The target is chemosensory protein 18 from the leafhopper Matsumurasca onukii, a member of a family of small, helical insect proteins. The site combines helices and loops, offering hydrophobic, polar and acidic side chains to a 94-residue minibinder. All structures and binding effects described here are computed, and however plausible, none has been measured.

Target sequence: MMKSTLYILACLLAASSGTQQKQNLDPSPAQADMFLQDREFMTHQLNCVVGSGSCDAIGNVLKDAVVEVLSNNCAKCTAKQQNTSNHVLSYVRQHYPTYYTTIQNMYAKPLPTRGG

Starting binder: NRQEMRFAFHMGMMFVDDVKDDLSPEELAELEAIRQASDPNNSEDVKRYLEALLAHLEALDAQGVPGASEMVQQVQESLALVEEIIAAEEAANQ

Predicted structure:
């Protein structure tokens, strides 16, 4: 149980942390779509991220990834991880706009100099 | 946890994509047929898919394909989770 959770966490952390992990543990934007298209899975994890539902091990890793991407400006991300993260955020904006707005308010800093 | 089972199913799809150049067209077609027949809400279907994937990953690991040993470990742990879910479902049907 805990070991399975740790391996799943390692895969997700490699994608979000900017470590120089080899190839097969670093999802492309197209590979991320395999997870994003599962509405039941996504709704559960988004509820965790916004504080409306319980968090499992996957959700806790995703919150850390959201902090890195939005609160730390993806400072630890590789270029591939930044592309994948941008793709995921765009998908959430398009398909889950209320969650997207809440996540931006909770984790992102305002950027007024960019007209925002 | 059914959300971890759904994650494991999609992780399996990602791993097939990661090793597609190391598998024959026949092996890819076998895995795709099993995936298409699988309902990710059905624990026995997820077990069947992950077991088929594990057999191929173990062969690739024996050949020294980079990353295959990590995938084997992750699939083995996912199978342990799925088997716990199956056991719980069987107990509920008593």
């Amino acid at each position: 149980m805990m070991k399975s959770t740790l391996y799943i966490l390692a895969c997700l952390l490699a994608a979000s942390s900017g470590t120089q992990q080899k190839q097969n543990l670093d999802p492309s934007p197209a590979q991320a779509d395999m997870f994003l298209q599962d509405r039941e899975f996504m709704t559960h994890q988004l509820n965790c991220v916004v504080g409306s539902g319980s968090c499992d091990a996957i959700g806790n890793v995703l919150k850390d990834a959201v902090v890195e991407v939005l609160s730390n400006n993806c400072a630890k991300c590789t270029a591939k991880q930044q592309n994948t993260s941008n793709h995921v955020l765009s998908y959430v904006r398009q398909h889950y706009p209320t969650y997207y707005t809440t996540i931006q308010n909770m984790y992102a800093k305002p950027l007024p100099t960019r007209g925002g | 946890n059914r959300q971890e089972m759904r994650f494991a199913f999609h992780m399996g799809m990602m791993f097939v994509d990661d090793v597609k150049d190391d598998l024959s067209p026949e092996e890819l077609a076998e895995l795709e047929a099993i995936r298409q027949a699988s309902d990710p809400n059905n624990s026995e279907d997820v077990k069947r898919y992950l077991e088929a994937l594990l057999a191929h990953l173990e062969a690739l690991d024996a050949q020294g394909v980079p990353g295959a040993s990590e995938m084997v470990q992750q699939v083995q742990e996912s199978l342990a989770l799925v088997e716990e879910i199956i056991a719980a479902e069987e107990a509920a049907n008593q």

Each mutant is compared with the reference, the best design so far. Residues belong to the binder unless marked as the target's.

## Position 1

Problem: What does Asn1His do to the starting design?

Solution: It is predicted to boost binding, and becomes the reference. Asn1 only grazes target Asp56, and His1 has no stable contact. Elsewhere, Arg2 gains a salt bridge to target Glu40, while Gln73 and Glu77 lose hydrogen bonds to target Tyr7 and Ser4. The benefit may therefore be indirect.

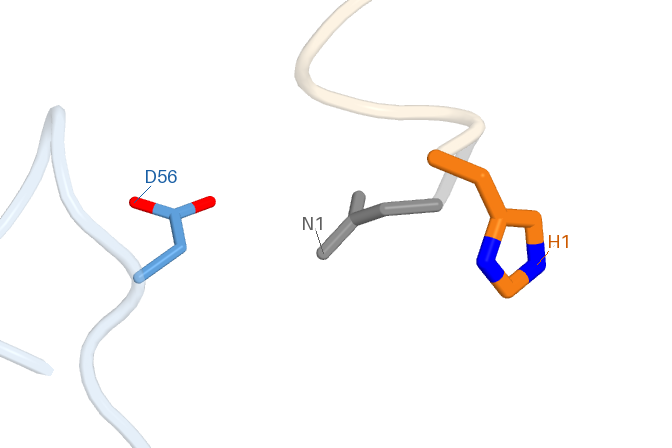
Asn1His near target Asp56, with the old side chain gray, the new one orange and target residues blue. Each close-up shows one of several predicted models, with close polar atoms joined by dashes; the text follows the consensus of the predictions, so the two can differ.

## Position 2

Problem: How does Arg2Tyr fare?

Solution: The replacement is predicted to diminish binding. Arg2, in helix 1, pairs with target Glu40, whereas Tyr2 finds no lasting partner. Losing the positive charge beside this carboxylate is the likely cost.

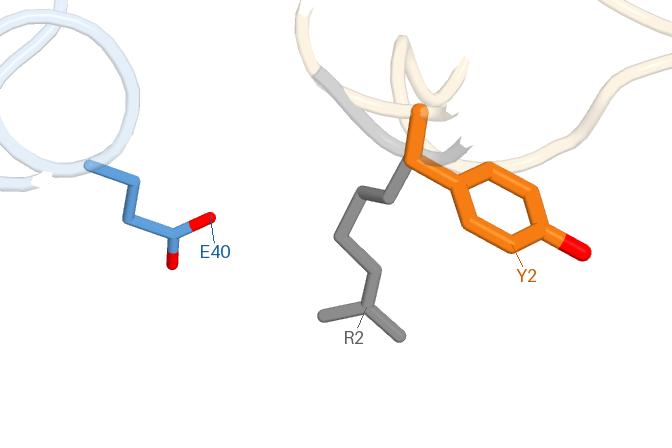
Arg2Tyr with target Glu40.

## Position 81

Problem: What follows from Leu81Val in helix 4?

Solution: Predicted binding is essentially unchanged, so the reference stays. Leu81 has no persistent contact here, while Val81 rests against target Ser4. An added contact need not be an improvement.

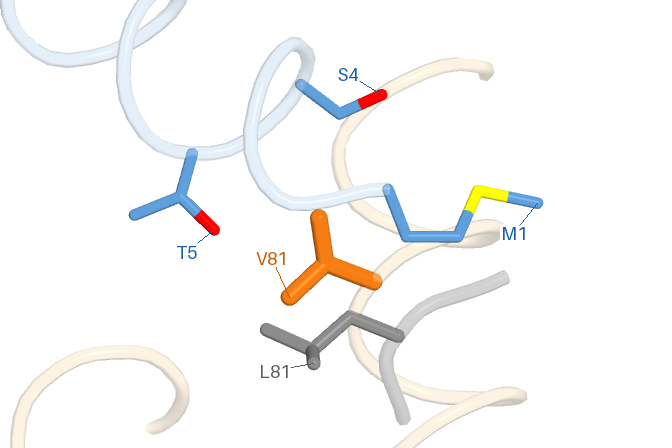
Leu81Val with target Met1, Ser4 and Thr5.

## Position 17

Problem: What is the effect of Asp17Glu?

Solution: It is predicted to diminish binding sharply. Asp17, in helix 1, hydrogen-bonds to target Gln31 and lies against target Met34; the mutant cannot be placed reliably on the target. Since the charge is preserved, the extra methylene probably spoils a fit that depends on length.

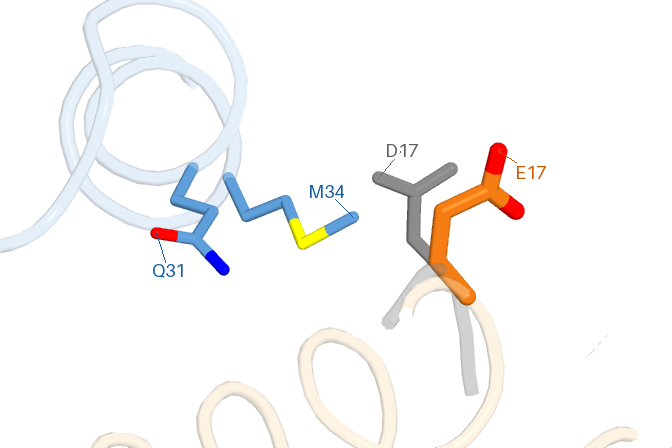
Asp17Glu with target Gln31 and Met34.

## Positions 4 and 6

Problem: What happens with Glu4Gln+Arg6Asn in helix 1?

Solution: This pair is predicted to diminish binding greatly, leaving no dependable model of the complex. Glu4 only brushes target Ile58, but Arg6 forms salt bridges with target Asp38 and Glu40. Short, neutral asparagine cannot reproduce those, making it the likelier cause, though neither replacement is tested alone.

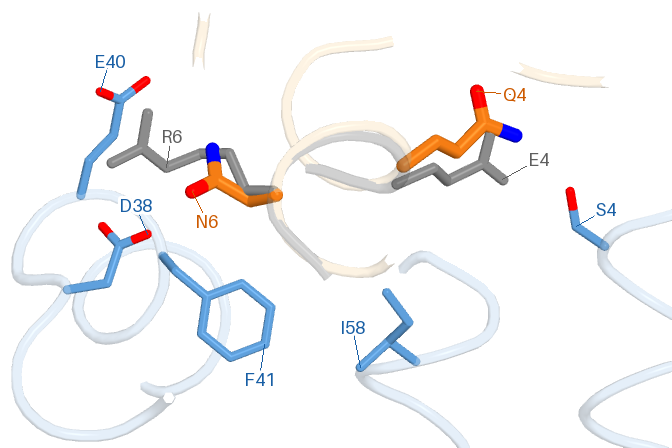
Glu4Gln+Arg6Asn laid onto the earlier pose, with target Asp38, Glu40, Phe41 and Ile58.

## Positions 17 and 41

Problem: How does Asp17Leu+Asn41His compare with the reference?

Solution: It is predicted to diminish binding severely, and its placement is uncertain. Leucine cannot supply Asp17's hydrogen bond to target Gln31. Together with the glutamate result, this suggests a need for a short polar group, although replacing loop residue Asn41, which skims target Glu40, may also contribute.

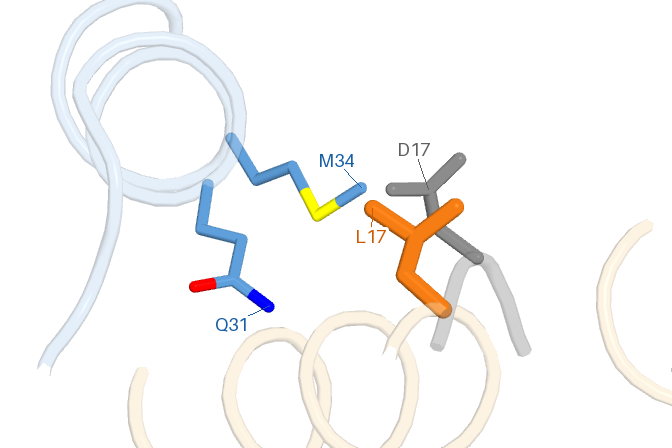
Asp17Leu with target Gln31 and Met34.

## Position 41

Problem: What does Asn41Thr do by itself?

Solution: Threonine here is predicted to diminish binding. The faint contact with target Glu40 disappears, while Glu4 gains packing against target Leu6, and Arg6 against target Asp38. These small changes do not readily explain the loss.

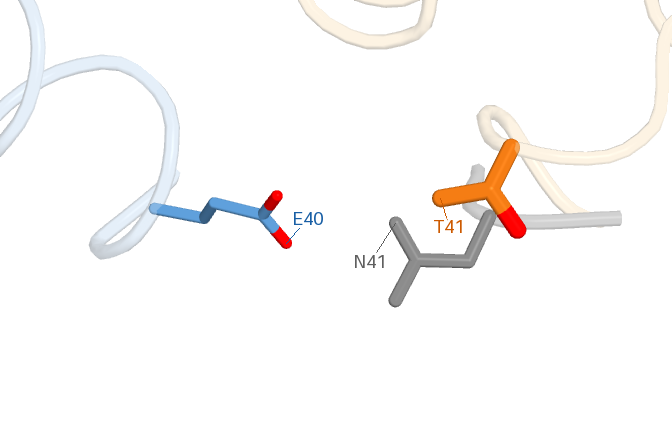
Asn41Thr with target Glu40.

## Positions 14 and 84

Problem: What comes of Met14Gln+Glu84Arg?

Solution: Together they are predicted to diminish binding. Met14, in helix 1, sits against target Leu25, Pro27 and Gln31. Gln14 keeps those neighbours and adds a hydrogen bond to the backbone of target Asn24, which may not repay burying a polar amide. Position 84 has no regular contact in either form, but its charge reversal could still matter.

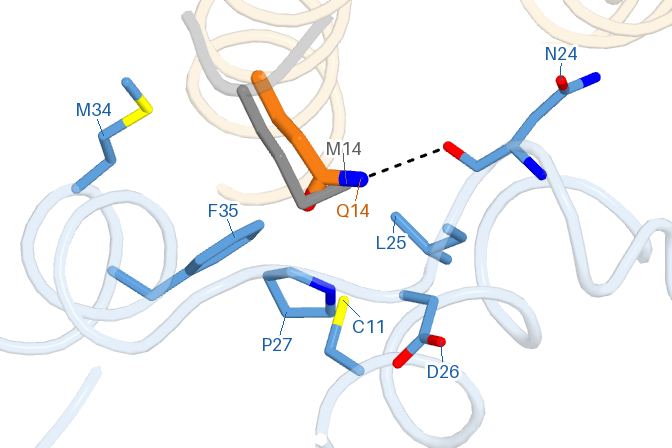
Met14Gln with target Asn24, Leu25 and Pro27.

## Positions 13 and 71

Problem: Which way does Met13Glu+Met71Lys move binding?

Solution: This mutant is predicted to boost binding and is the new reference. Glu13, in helix 1, largely gives up methionine's packing on target Met34, and position 71, in helix 4, still only grazes target Asn24. Arg6 gains contact with target Phe41, and Leu81 with target Ser4. Charged side chains may suit these edge positions, but the credit cannot be divided.

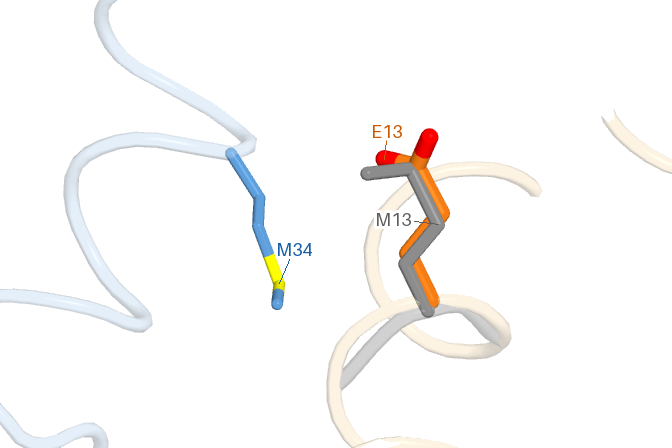
Met13Glu with target Met34.

## Positions 13 and 18

Problem: What does Glu13Ile+Asp18Glu do to helix 1?

Solution: The combination is predicted to diminish binding steeply, with no trustworthy placement. Glu13 hardly meets target Met34, whereas Asp18 hydrogen-bonds to target Gln31. Lengthening the aspartate may misplace its carboxylate, as suspected at position 17, though Ile13 could share the blame.

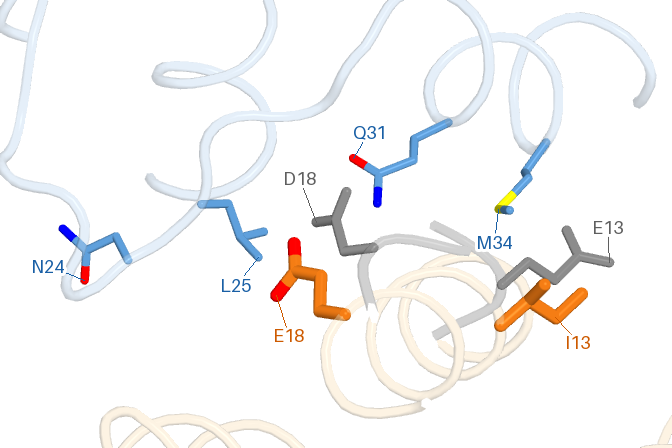
Glu13Ile+Asp18Glu with target Asn24, Leu25, Gln31 and Met34.

## Positions 3 and 10

Problem: How does Gln3Tyr+His10Val perform?

Solution: It is predicted to diminish binding drastically, and the complex becomes uncertain. Gln3 lies against target Phe41 and His44. His10 hydrogen-bonds to target Asp38 and the backbone of target Met34, and also contacts target Phe35. Valine's side chain cannot make those bonds, and tyrosine may crowd position 3; either could be responsible.

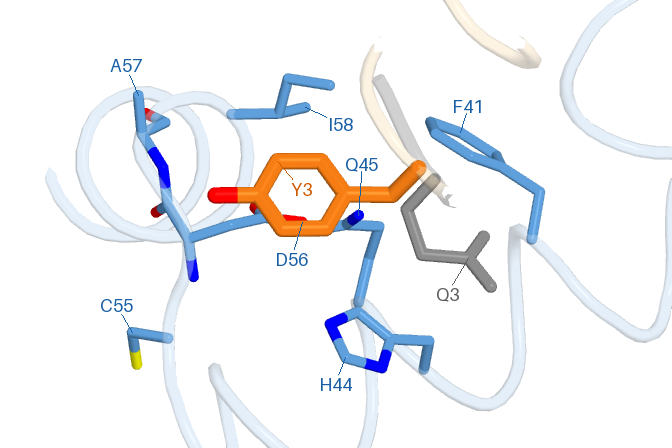
Gln3Tyr laid onto the earlier pose, with target Phe41, His44 and Gln45.

## Positions 41 and 77

Problem: What results from Asn41Thr+Glu77Arg?

Solution: These replacements are predicted to diminish binding. Thr41 again loses touch with target Glu40. In helix 4, Glu77 rests on target Tyr7, whereas Arg77 merely brushes target Gln20 and Lys22. The binder shifts, Met11 meets target Leu13, and Phe7 and Leu81 leave target Ile8 and Ser4, respectively. Asn41Thr is unfavorable alone, so arginine's share is unclear.

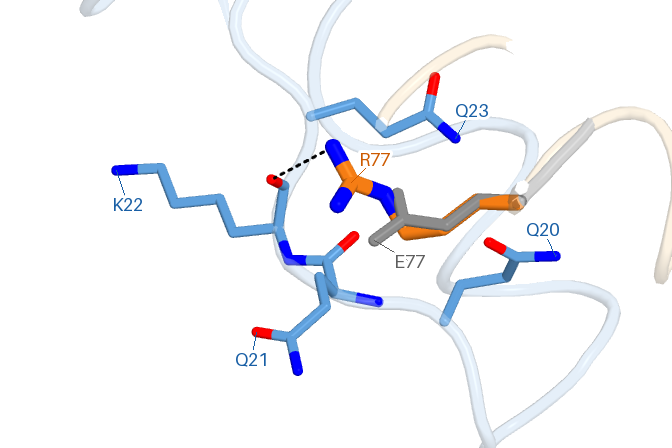
Glu77Arg with target Gln20 and Lys22, the old binder laid onto the new pose.

## Position 81 with methionine

Problem: What difference does Leu81Met make?

Solution: Predicted binding holds about level, and Leu81 stays. Leucine contacts target Ser4 and Ile8, while methionine contacts target Leu6. As with valine, this position seems to tolerate different aliphatic shapes.

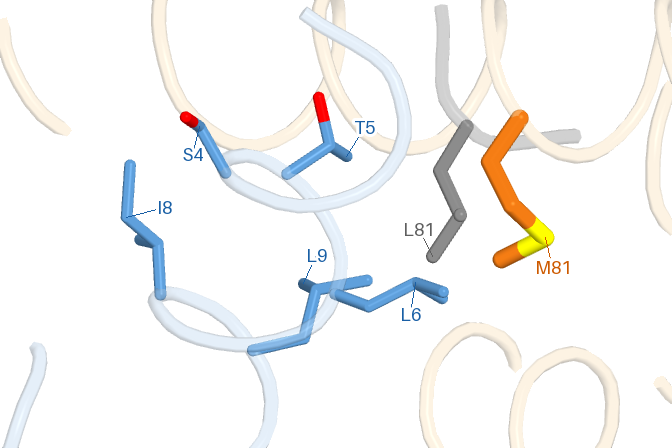
Leu81Met with target Ser4, Leu6 and Ile8.

## Positions 7 and 74

Problem: What does Phe7Ser+Gln74Asn bring?

Solution: The pair is predicted to diminish binding heavily, and yields no reliable arrangement. Phe7, in helix 1, nestles among target Ile8, Leu12, Phe35, Phe41 and Ile58. Small, polar serine would leave that hydrophobic patch unfilled. Shortening Gln74, which meets target Leu25 from helix 4, may add to the damage.

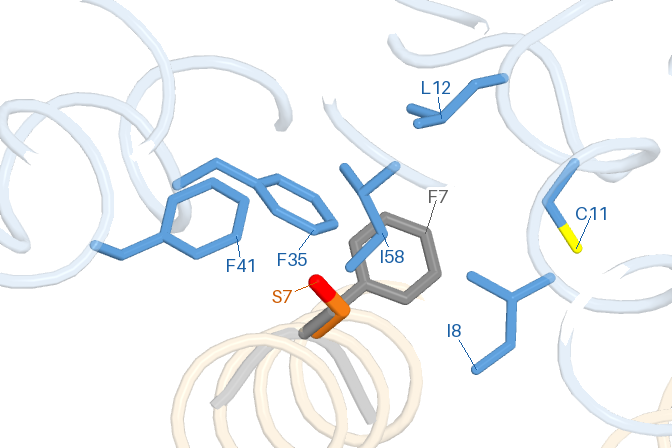
Phe7Ser laid onto the earlier pose, with target Ile8, Leu12, Phe35, Phe41 and Ile58.

## Positions 3 and 70

Problem: What is the outcome of Gln3Asn+Glu70Tyr?

Solution: It is predicted to boost binding, so both replacements carry forward. Asn3 keeps target His44 but releases target Phe41. In helix 4, Glu70 only skims target Lys22 and Asn24, whereas Tyr70 lies against target Gln23 and Asn24. The binder shifts, and Leu81 leaves target Ser4. The ring's broad surface plausibly helps, but its effect is not isolated.

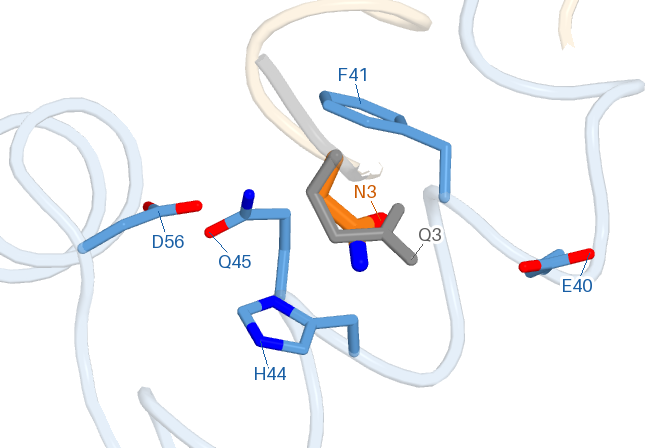
Gln3Asn with target Phe41, His44 and Gln45.

## Positions 7 and 66

Problem: How does binding respond to Phe7Leu+Pro66Gln?

Solution: This mutant is predicted to diminish binding greatly and cannot be positioned with confidence. Phe7 now contacts target Leu25, Phe35, Phe41 and Ile58. Leucine is hydrophobic but, like serine, lacks the ring that may be needed to fill this patch. Pro66 has no settled contact, yet replacing it could alter its loop.

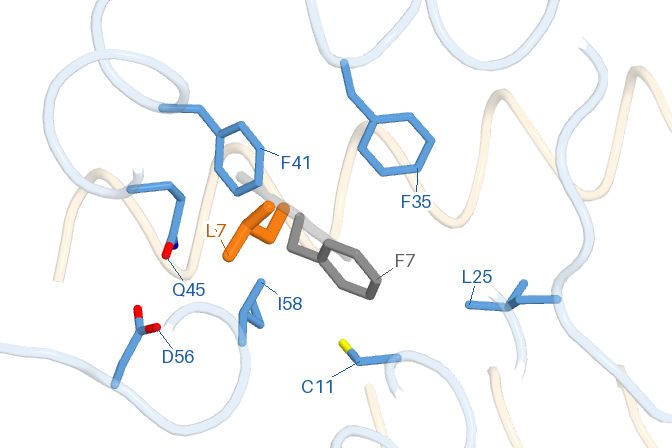
Phe7Leu laid onto the earlier pose, with target Leu25, Phe35, Phe41 and Ile58.

## Positions 3 and 41

Problem: What about Asn3Lys+Asn41Lys?

Solution: The lysines are predicted to diminish binding sharply, with no credible placement. Asn3 sits against target His44, and Asn41 brushes target Glu40. Lysine, like tyrosine, may be too large at position 3, though position 41 could also be responsible. A nearby acid does not guarantee that positive charge helps.

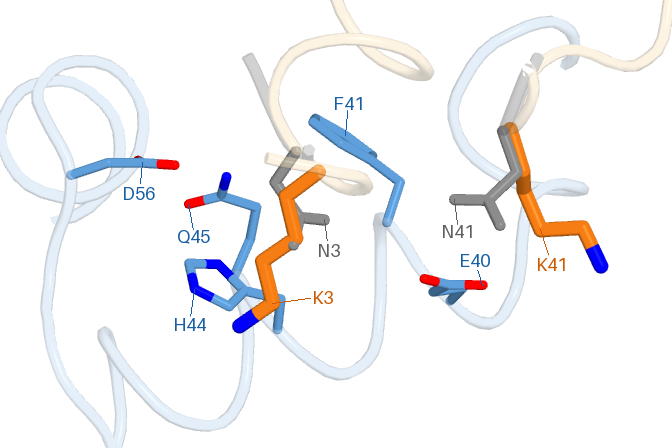
Asn3Lys+Asn41Lys laid onto the earlier pose, with target Glu40, Phe41 and His44.

## Positions 14 and 81

Problem: Where does Met14Phe+Leu81Val lead?

Solution: It is predicted to diminish binding severely. Phe14 retains methionine's contacts with target Leu25, Pro27 and Gln31, but the binder shifts. Val81 loses leucine's contact with target Tyr7, Phe7 leaves target Leu25, and Met11 meets target Ile8. Leu81Val is neutral in an earlier reference, so suspicion falls on the rigid ring, without proof.

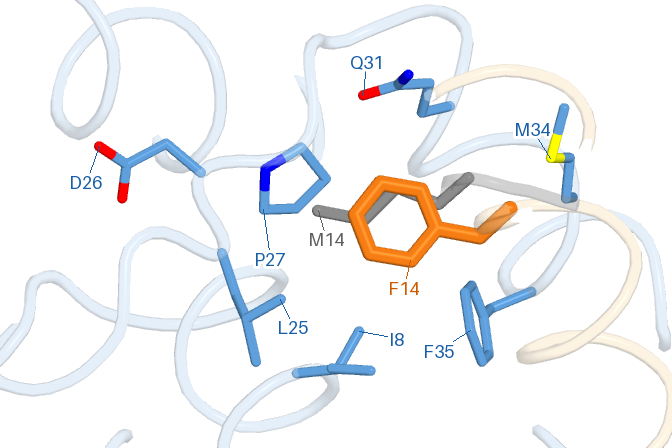
Met14Phe with target Leu25, Pro27, Gln31 and Phe35.

## Positions 11 and 14

Problem: What does Met11Leu+Met14Phe do?

Solution: This pairing is predicted to diminish binding. Met11 lies against target Leu25, while Leu11 only grazes it and target Phe35. Phe14 adds target Phe35 to methionine's contacts, but again the binder shifts and Phe7 loses target Leu25. Flexible methionines may fit this surface better.

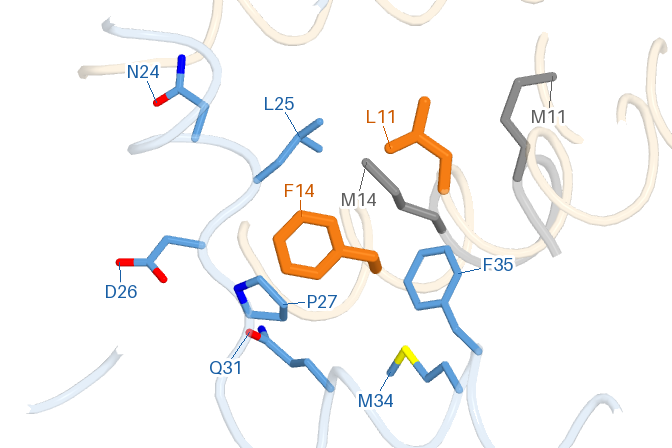
Met11Leu+Met14Phe with target Leu25, Pro27, Gln31 and Phe35.

## What the target wants

The best design carries Asn1His+Gln3Asn+Met13Glu+Glu70Tyr+Met71Lys. It is predicted to bind far better than the start, with a confidently modelled interface.

Final binder: HRNEMRFAFHMGEMFVDDVKDDLSPEELAELEAIRQASDPNNSEDVKRYLEALLAHLEALDAQGVPGASYKVQQVQESLALVEEIIAAEEAANQ

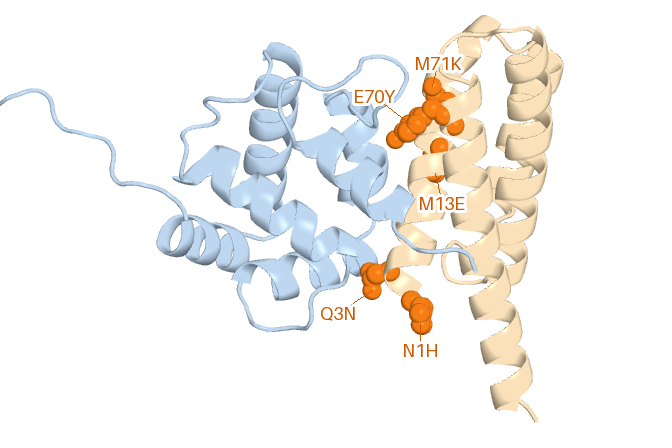
The final complex, with the target pale blue, the binder pale orange and side chains that differ from the start as orange spheres.

The predictions favor an interface carried by helix 1. They point to an aromatic ring at position 7 against target Leu25, Phe35, Phe41 and Ile58, with flexible hydrophobic chains at 11 and 14 beside target Leu25. Around these, they favor Arg6 paired with target Asp38 and Glu40, His10 hydrogen-bonded to target Met34 and Asp38, and short aspartates at 17 and 18 for target Gln31. Compact Asn3 meets target His44, while helix 4 adds Tyr70 against target Gln23 and Asn24 and tolerates several aliphatic residues at 81. Most of these preferences are inferred from paired replacements.

The clearest things to avoid, each tested alone, are lengthening Asp17, exchanging Arg2 for tyrosine and putting threonine at 41. With less certainty, the predictions also disfavor shrinking Phe7, removing the polar groups of Arg6 or His10, enlarging position 3, and placing an amide or a ring at 14.